Substitutions in an antibody Fv modelled against a metalloprotease

A phenylalanine on a glycine-rich loop was the most distinctive residue of the site on the target, a metalloprotease, and both chains of the starting antibody Fv gathered around its ring. All structures here were computer models, and effects on binding were predicted by evaluating those models, not measured.

Target sequence: MRIHVHRTGGFAGVDRRAEVDTSGRPDADDWQDLAKQAVATGRTEPPVGVPDGFSYQITVDGRTVYCSDPRLTKEQRSLITKVMKEGA

Starting Fv: VH: QVQLVQSGAEVKKPGASVKVSCKASGYTFTDHNIHWVRQAPGQGLEWIGYIDTERGTSYYNQKFKNRVTMTRDTSTSTAYMELSRLRSEDTAVYYCARVGFDKELDVGFLDIWGQGTTLTVSS VL: DIQMTQSPSSLSASVGDRVTITCKASQSLYYNGYNLLNWYQQKPGKAPKLLIYAADVLQSGVPSRFSGSGSGTDFTLTISPVQAEDFATYYCQQALVSPTTFGAGTKLELK

The two are predicted to dock like this:
């Protein structure tokens, strides 16, 4: 499973991107469960207008959803945090 | 030495426009966005917006959106802010500032500031 | 927008004192394990100078007598011991959302 996160917005205006490939990892099932939950509540359309905080584009195996602070679910926040810390 | 040097003081009448320059030196200009912040006499700091120096795209505080334009010239490492339809309440010192970013802490901050450009708007 | 409330608006101190300045945000500044709150010092006629970022990290070249603390919505800048060169105005800034916003400032004056 390939998980890509693109964060935009915030004060500094610095885009960040990170990606994890979970194939062959011992924790692959945990990643898969978290990614499925995070994507299930994401928006299918890009946001309209300028958000107040960070905005996220999450892509899991070619499927893309959108979400933004402050309305992240716990699963969305956990996935984004894991990908940003552990990804390349 | 990393520095931002701004253009000199301006005196304008209401309804006029002003363009302030901010020349960067001592670092790669396109590696850092440039923010503009103003300070009215005896008042605090007010953020105006920033320009992405690499892409040339700008993002404005909604308060100024219809009156401000931010541009840059990468060949001279210079950022510009133009404020139009000036009012007396636009009298302030205008600062440019470079954003620094700590990737580990995921935080931005204004680490280098220009000396300020005083704008006076009066009849 | 996130409103930043600083207190006090001014205070007097002597060289050698311990001083605390507070900053309160209208919503949490906590993001991914860190608090996106910065502190600046400004002397009359000068541009602001970055002191502290991410609530508690000293900028390079800033003396260790400056420290930051706090989390979520409540933050403190501490100066201990106060030196003659520390008499200035201090601003907090939330660095989480656009527009970035500053506190109204705290003026530290010689007693």
């Amino acid at each position: 499973m390939r998980i890509h996160v693109h964060r935009t917005g915030g004060f500094a205006g610095v885009d960040r991107r990170a990606e994890v490939d979970t194939s062959g990892r011992p924790d692959a099932d945990d990643w898969q469960d978290l990614a499925k939950q995070a994507v299930a509540t994401g928006r299918t359309e890009p946001p309209v207008g300028v958000p107040d905080g960070f905005s996220y584009q999450i892509t899991v195996d070619g499927r893309t959803v959108y979400c933004s602070d402050p309305r992240l679910t716990k699963e969305q926040r956990s996935l984004i945090t894991k990908v940003m810390k552990e990804g390349a | 030495q990393v520095q931002l040097v701004q253009s000199g003081a301006e005196v304008k009448k209401p309804g006029a426009s002003v363009k302030v320059s901010c020349k960067a030196s001592g670092y790669t200009f396109t590696d850092h966005n440039i923010h503009w912040v103003r300070q009215a006499p005896g008042q605090g700091l007010e953020w105006i917006g920033y320009i992405d120096t690499e892409r040339g795209t700008s993002y404005y505080n909604q308060k100024f959106k219809n009156r401000v334009t931010m541009t840059r010239d990468t060949s001279t490492s210079t950022a510009y802010m133009e404020l139009s339809r000036l009012r007396s309440e636009d009298t302030a010192v205008y600062y440019c500032a470079r954003v620094g970013f700590d990737k580990e802490l995921d935080v931005g901050f204004l680490d280098i500031w220009g000396q300020g450009t005083t704008l006076t708007v009066s009849s | 927008d996130i409103q930043m409330t600083q207190s006090p608006s001014s205070l007097s101190a002597s060289v050698g004192d311990r001083v605390t300045i507070t900053c309160k945000a209208s919503q949490s500044l906590y993001y991914n394990g860190y608090n996106l709150l910065n502190w600046y010092q400004q002397k009359p006629g000068k541009a602001p100078k970055l002191l502290i970022y991410a609530a508690d990290v000293l900028q390079s070249g800033v003396p260790s007598r400056f420290s930051g603390s706090g989390s979520g919505t409540d933050f403190t800048l501490t100066i201990s011991p106060v030196q003659a060169e520390d008499f200035a105005t201090y601003y907090c800034q939330q660095a989480l959302v656009s527009p970035t916003t500053f506190g109204a400032g705290t003026k530290l004056e010689l007693k």

Numbering runs sequentially along each chain, without an antibody scheme. Each round was built on, and compared with, the best design so far, called the baseline.

In round 1, light V97->K left the ranking essentially unchanged and was not kept. Lysine lay against target D52 as valine had, forming no salt bridge despite the opposite charges. Heavy V99 lost contact with target F11, and light S98 lost its hydrogen bond to the target G10 backbone.

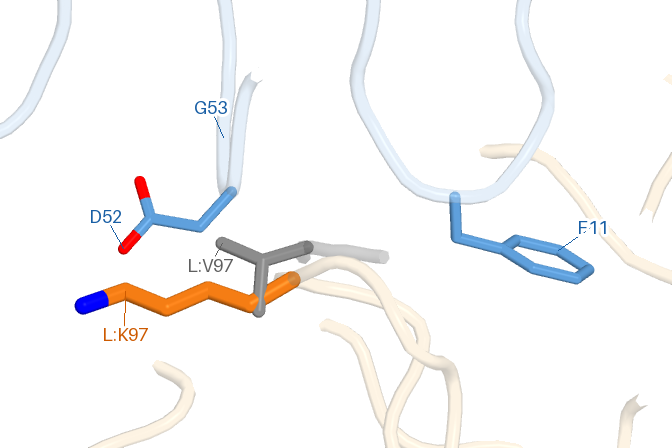
Light V97->K beside target F11, D52 and G53, with the old side chain gray, the new one orange and target residues blue. Each close-up shows one of several predicted models, with close polar atoms joined by dashes; the discussion ignores those that don't recur across predictions.

In round 2, heavy G108->N was favored by the calculation and entered the baseline. This CDR-H3 glycine had only grazed target F11 and A12, whereas asparagine packed against A12. Filling that space apparently outweighed the contacts lost between heavy V99 and target F11 and between heavy F101 and target V14.

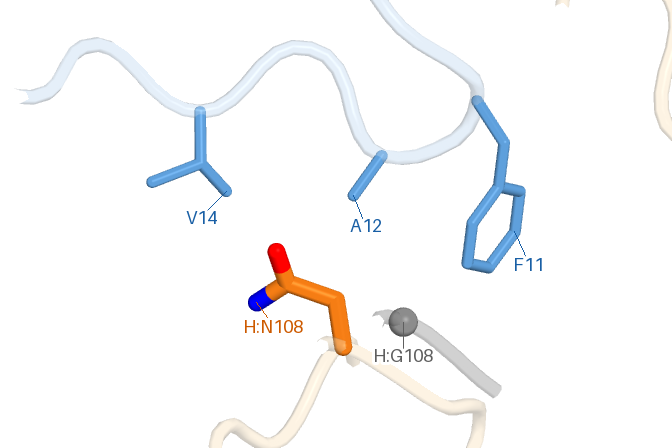
Heavy G108->N with target F11, A12 and V14.

Round 3, heavy R55->L, ranked worse. The CDR-H2 arginine had formed a salt bridge with target D15, and the shorter, uncharged leucine made no lasting contact in its place.

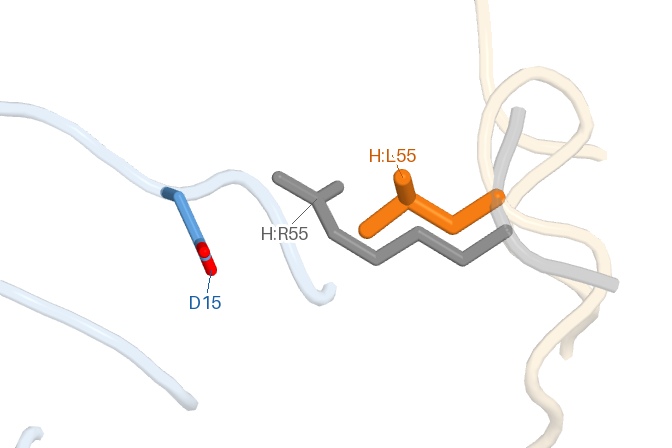
Heavy R55->L with target D15.

Light T100->D, in round 4, gave a large predicted loss. The CDR-L3 threonine had rested against target F11, and the variant could not be placed reliably on the target. Burying a carboxylate beside an aromatic ring was a likely cost.

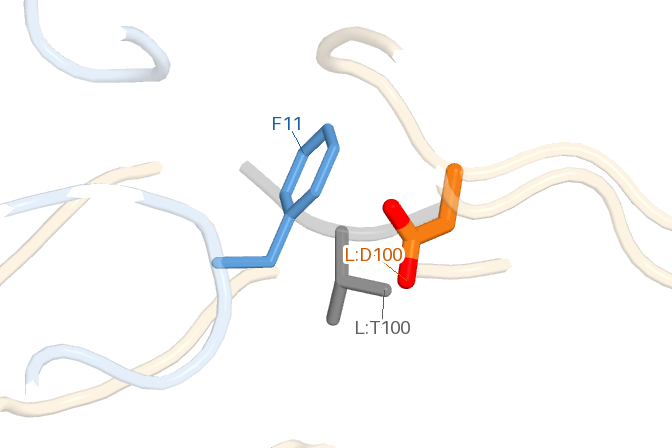
Light T100->D with target F11.

In round 5, light S98->F was strongly disfavored. The backbone of this CDR-L3 serine had hydrogen-bonded to that of target D52, and no dependable complex emerged with phenylalanine. Such close backbones probably left too little room for a ring.

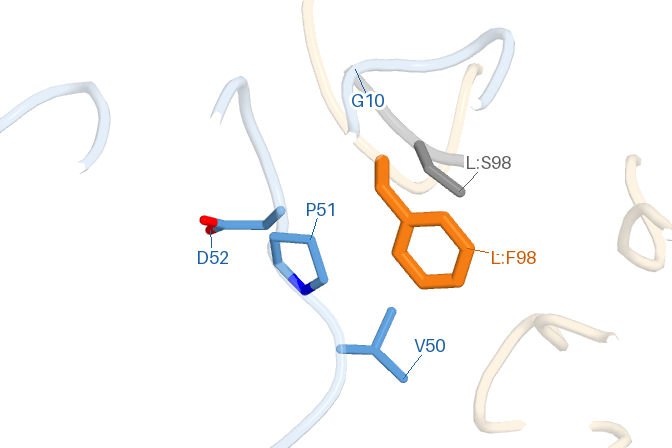
Light S98->F with target G10, V50, P51 and D52.

Round 6, light T100->L, ranked far worse. Threonine's contact with target F11 gave way to an uncertain binding mode. Since hydrophobic leucine and charged aspartate both fared poorly, the position seemed to depend on threonine's compact shape.

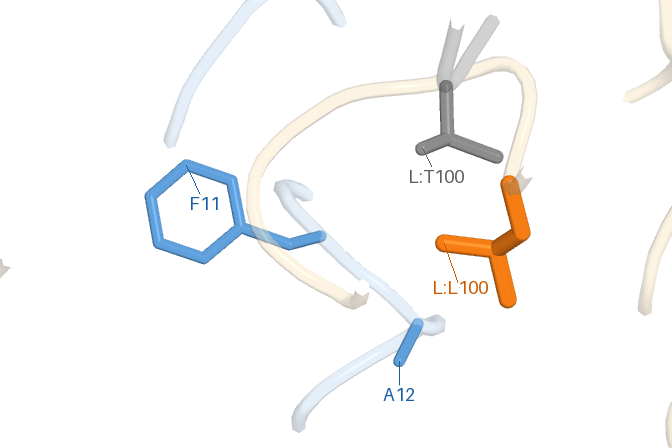
Light T100->L with target F11 and A12.

Round 7 combined heavy F109->L + light V97->Y + light T100->L, for a large predicted loss. In the baseline, heavy F109 had brushed target F11, light V97 had touched target D52 and G53, and light T100 had packed against F11. The variant had no reliable placement. Light T100->L had done as much alone, so the other two substitutions could not be judged.

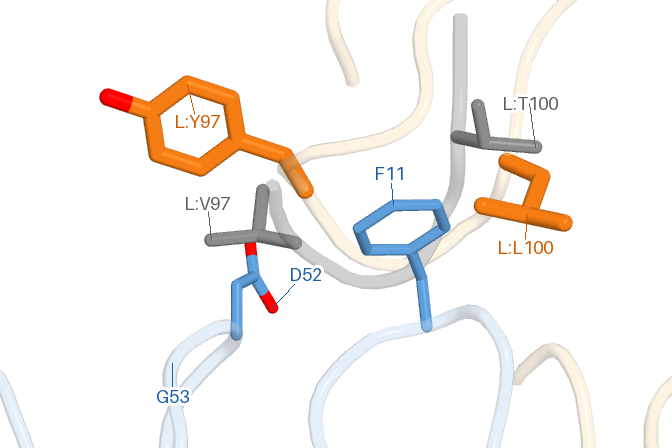
Light V97->Y + light T100->L with target F11, D52 and G53.

In round 8, heavy N33->L + heavy R55->K + light N32->M ranked better, and all three were carried forward. In CDR-H1, leucine traded asparagine's hydrogen bonds to the target A12 and G13 backbone for packing against G13. Heavy K55 preserved the salt bridge to target D15. In CDR-L1, methionine replaced a hydrogen bond to target T81 with packing against T81 and M84, a helical surface plausibly suited to a flexible nonpolar side chain. Heavy V99 lost its packing against target A12. The gain could not be assigned to any single substitution.

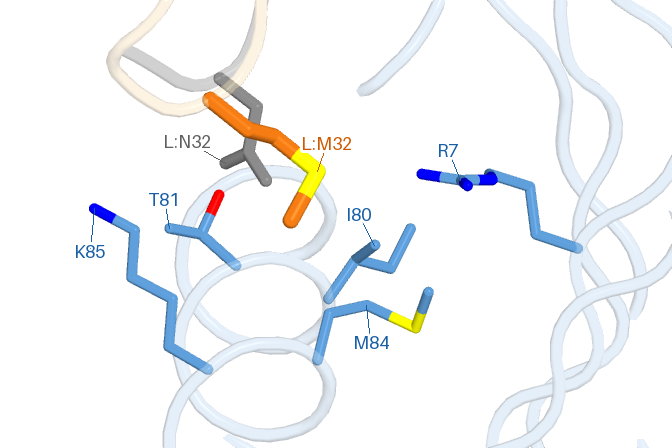
Light N32->M with target R7, I80, T81, M84 and K85.

Round 9, heavy Y50->V + heavy V99->Y + light A95->T, was strongly disfavored by the calculation. Heavy Y50 had covered target A12 and G13, heavy V99 had lightly touched target A12 and V14, and light A95 had sat against target F11. The new complex was too uncertain to interpret. Removing a ring at one position or adding bulk at the others could have been responsible.

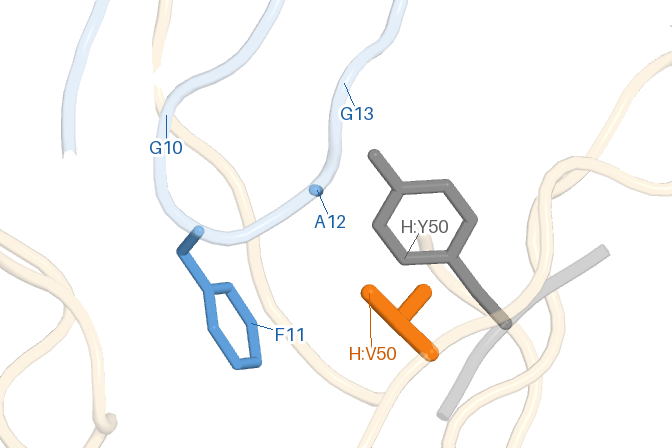
Heavy Y50->V with target G10, F11, A12 and G13.

Heavy Y50->I, in round 10, ranked far worse. The CDR-H2 tyrosine had lain against target A12 and G13, and isoleucine yielded no trustworthy arrangement. A broad ring probably covered these small loop residues better than a branched aliphatic side chain could, consistent with round 9.

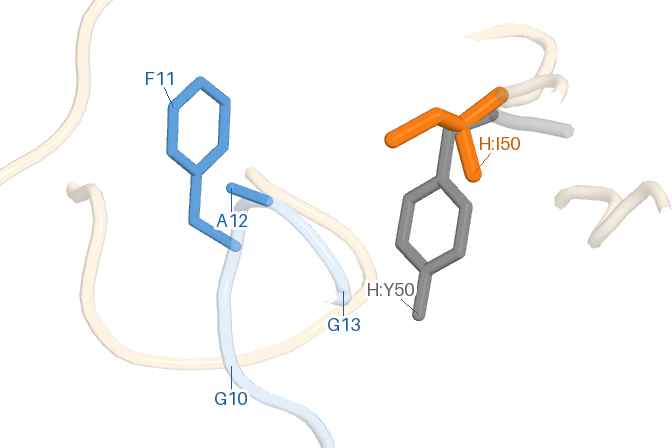
Heavy Y50->I with target G10, F11, A12 and G13.

In round 11, heavy H35->F brought a large predicted loss. Phenylalanine kept the CDR-H1 histidine's packing against target F11 and A12 but could not reproduce its hydrogen bond to the A12 backbone. Heavy L33 and Y50 also lost contact with target G13, as did heavy Y59 with target V50. New contacts from heavy F101 to target R16 and heavy N108 to target F11 did not compensate, suggesting that the hydrogen bond helped position the loop.

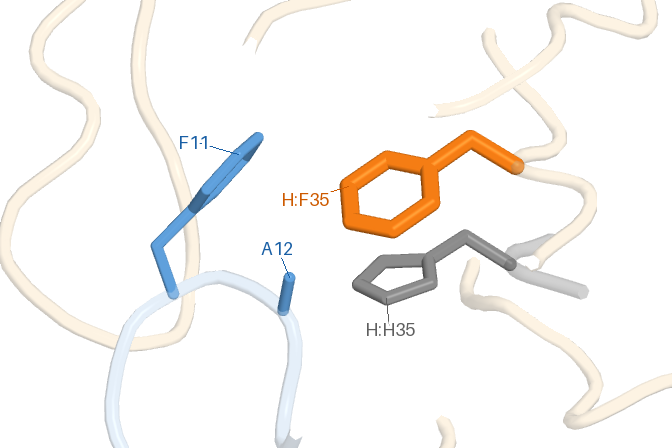
Heavy H35->F with target F11 and A12.

Round 12 joined heavy H35->I + light L96->Y + light S98->V and ranked far worse. Isoleucine still touched target F11 but lost both the packing and the hydrogen bond to A12. Light Y96 kept the backbone hydrogen bond with target F11 and added contact with F54. Light V98 kept the backbone bond with target D52 and packed against F11 and D52, but gave up serine's bond to the G10 backbone. Light Y31 switched its hydrogen bond from target R7 to D69, while heavy V99 and N108 gained contact with target A12 and F11, respectively. Extra packing seemingly could not replace hydrogen bonds to the loop, although no substitution was isolated.

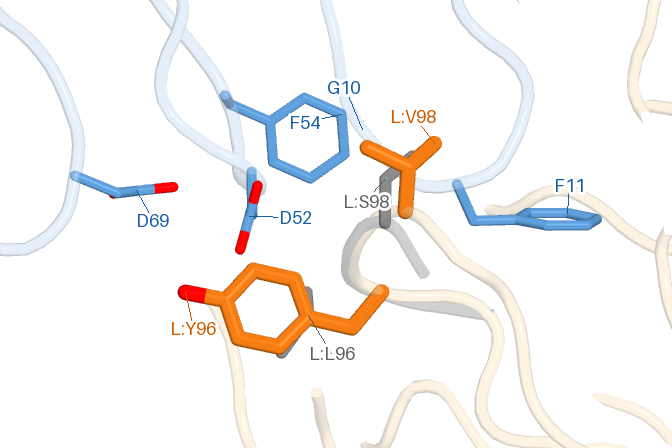
Light S98->V + light L96->Y with target G10, F11, D52, F54 and D69.

In round 13, heavy L33->I + heavy Y50->E + heavy D106->E was heavily disfavored. Heavy L33 had contacted target G13, heavy Y50 had covered target A12 and G13, and heavy D106 in CDR-H3 had formed salt bridges with target R7 and R16. No credible complex resulted. Losing the tyrosine may have sufficed, as in round 10, leaving the two conservative substitutions unresolved.

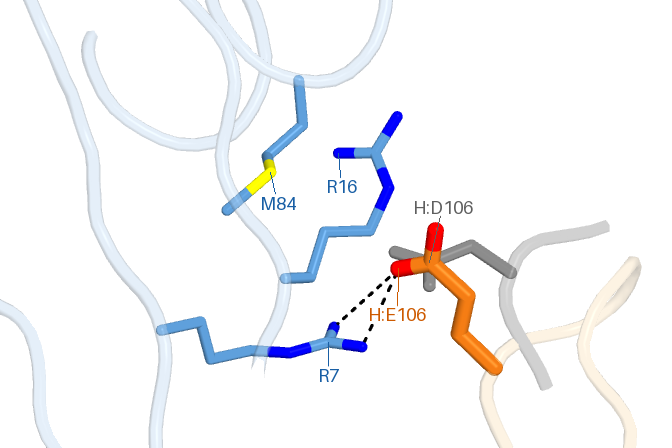
Heavy D106->E with target R7, R16 and M84.

Round 14, heavy L110->M, produced a large predicted loss. The CDR-H3 leucine had pressed against target F11, and with methionine the antibody's placement became uncertain. Both are nonpolar and similar in size, so leucine's branched shape probably mattered.

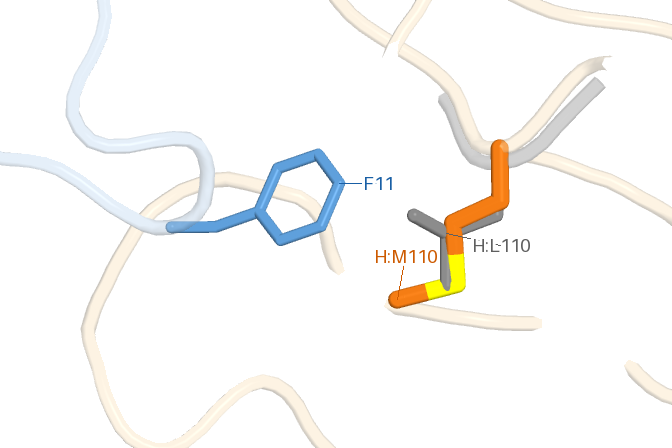
Heavy L110->M with target F11.

Light M32->F, in round 15, ranked worse. Where methionine had packed against target T81 and M84, phenylalanine met target R77 and I80. The rigid ring reached a different patch and presumably fitted the helix less well.

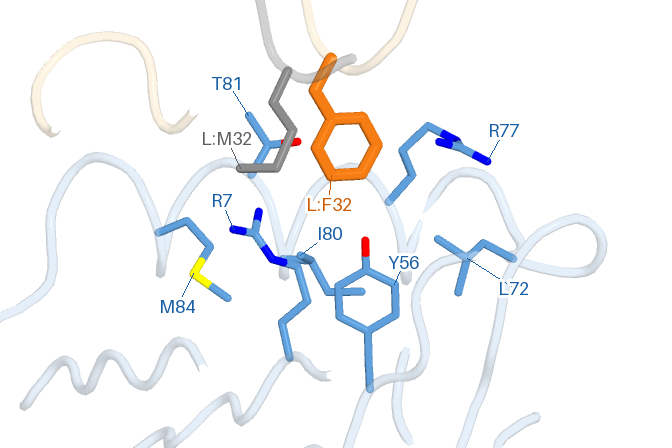
Light M32->F with target residues including R77, I80, T81 and M84.

In round 16, light L96->P was strongly disfavored. This CDR-L3 leucine had shared a backbone hydrogen bond with target F11, and the proline variant had no well-defined binding mode. Proline restricts the backbone and lacks an amide hydrogen, either of which could have disturbed CDR-L3.

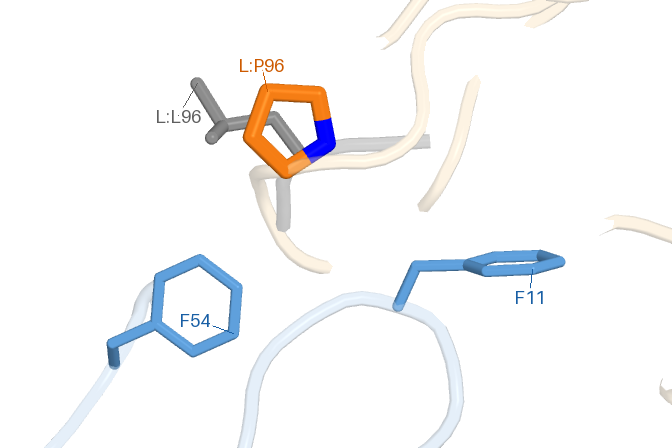
Light L96->P with target F11 and F54.

Round 17, heavy F101->E, gave a predicted gain and was kept. This CDR-H3 phenylalanine no longer had a persistent target contact in the baseline, and glutamate made none either, so the contacts did not explain the result.

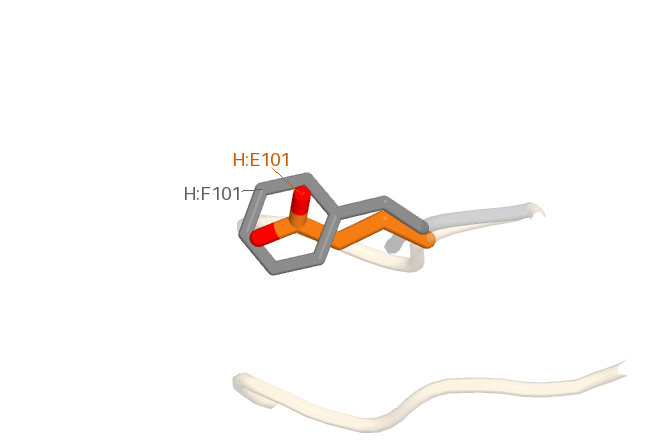
Heavy F101->E, with no target residue near enough to be drawn.

The best design overall carried heavy N33->L + heavy R55->K + heavy F101->E + heavy G108->N + light N32->M. It ranked far better than the start, and its interface was predicted with confidence.

Final Fv: VH: QVQLVQSGAEVKKPGASVKVSCKASGYTFTDHLIHWVRQAPGQGLEWIGYIDTEKGTSYYNQKFKNRVTMTRDTSTSTAYMELSRLRSEDTAVYYCARVGEDKELDVNFLDIWGQGTTLTVSS VL: DIQMTQSPSSLSASVGDRVTITCKASQSLYYMGYNLLNWYQQKPGKAPKLLIYAADVLQSGVPSRFSGSGSGTDFTLTISPVQAEDFATYYCQQALVSPTTFGAGTKLELK

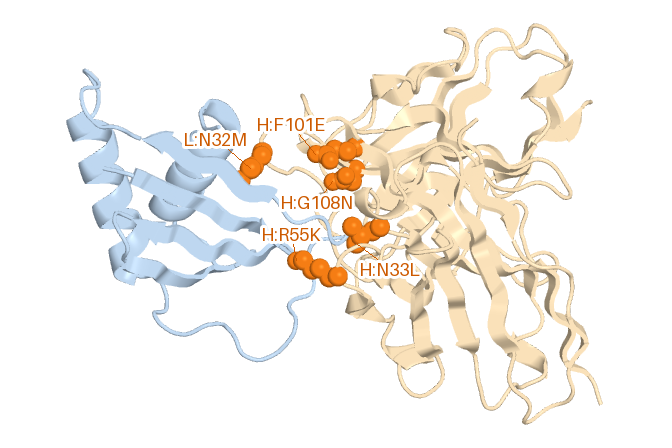
The whole final complex, with the target pale blue, the antibody pale orange and side chains that differ from the start as orange spheres.

Taken together, the predictions favored a closely fitted pocket around target F11, with leucine at heavy 110 and threonine at light 100, alongside light Q93 and A95. They favored holding the surrounding loop by its backbone, with histidine at heavy 35 bonding to target A12, the light 96 backbone to target F11, and a small serine at light 98 to target G10 and neighboring D52. Tyrosine at heavy 50 and asparagine at heavy 108 supplied the preferred packing against that loop.

Farther out, the calculation favored a positive charge at heavy 55 opposite target D15. The best design also kept heavy D106 paired with target R7 and R16 and light Y31 against target R7, F54 and Y56, while methionine outranked phenylalanine at light 32 beside the helix. The predictions argued against adding bulk or charge in the F11 pocket, altering its shape even conservatively, placing proline at light 96, removing the heavy Y50 ring, or exchanging the heavy H35 hydrogen bond for nonpolar contact.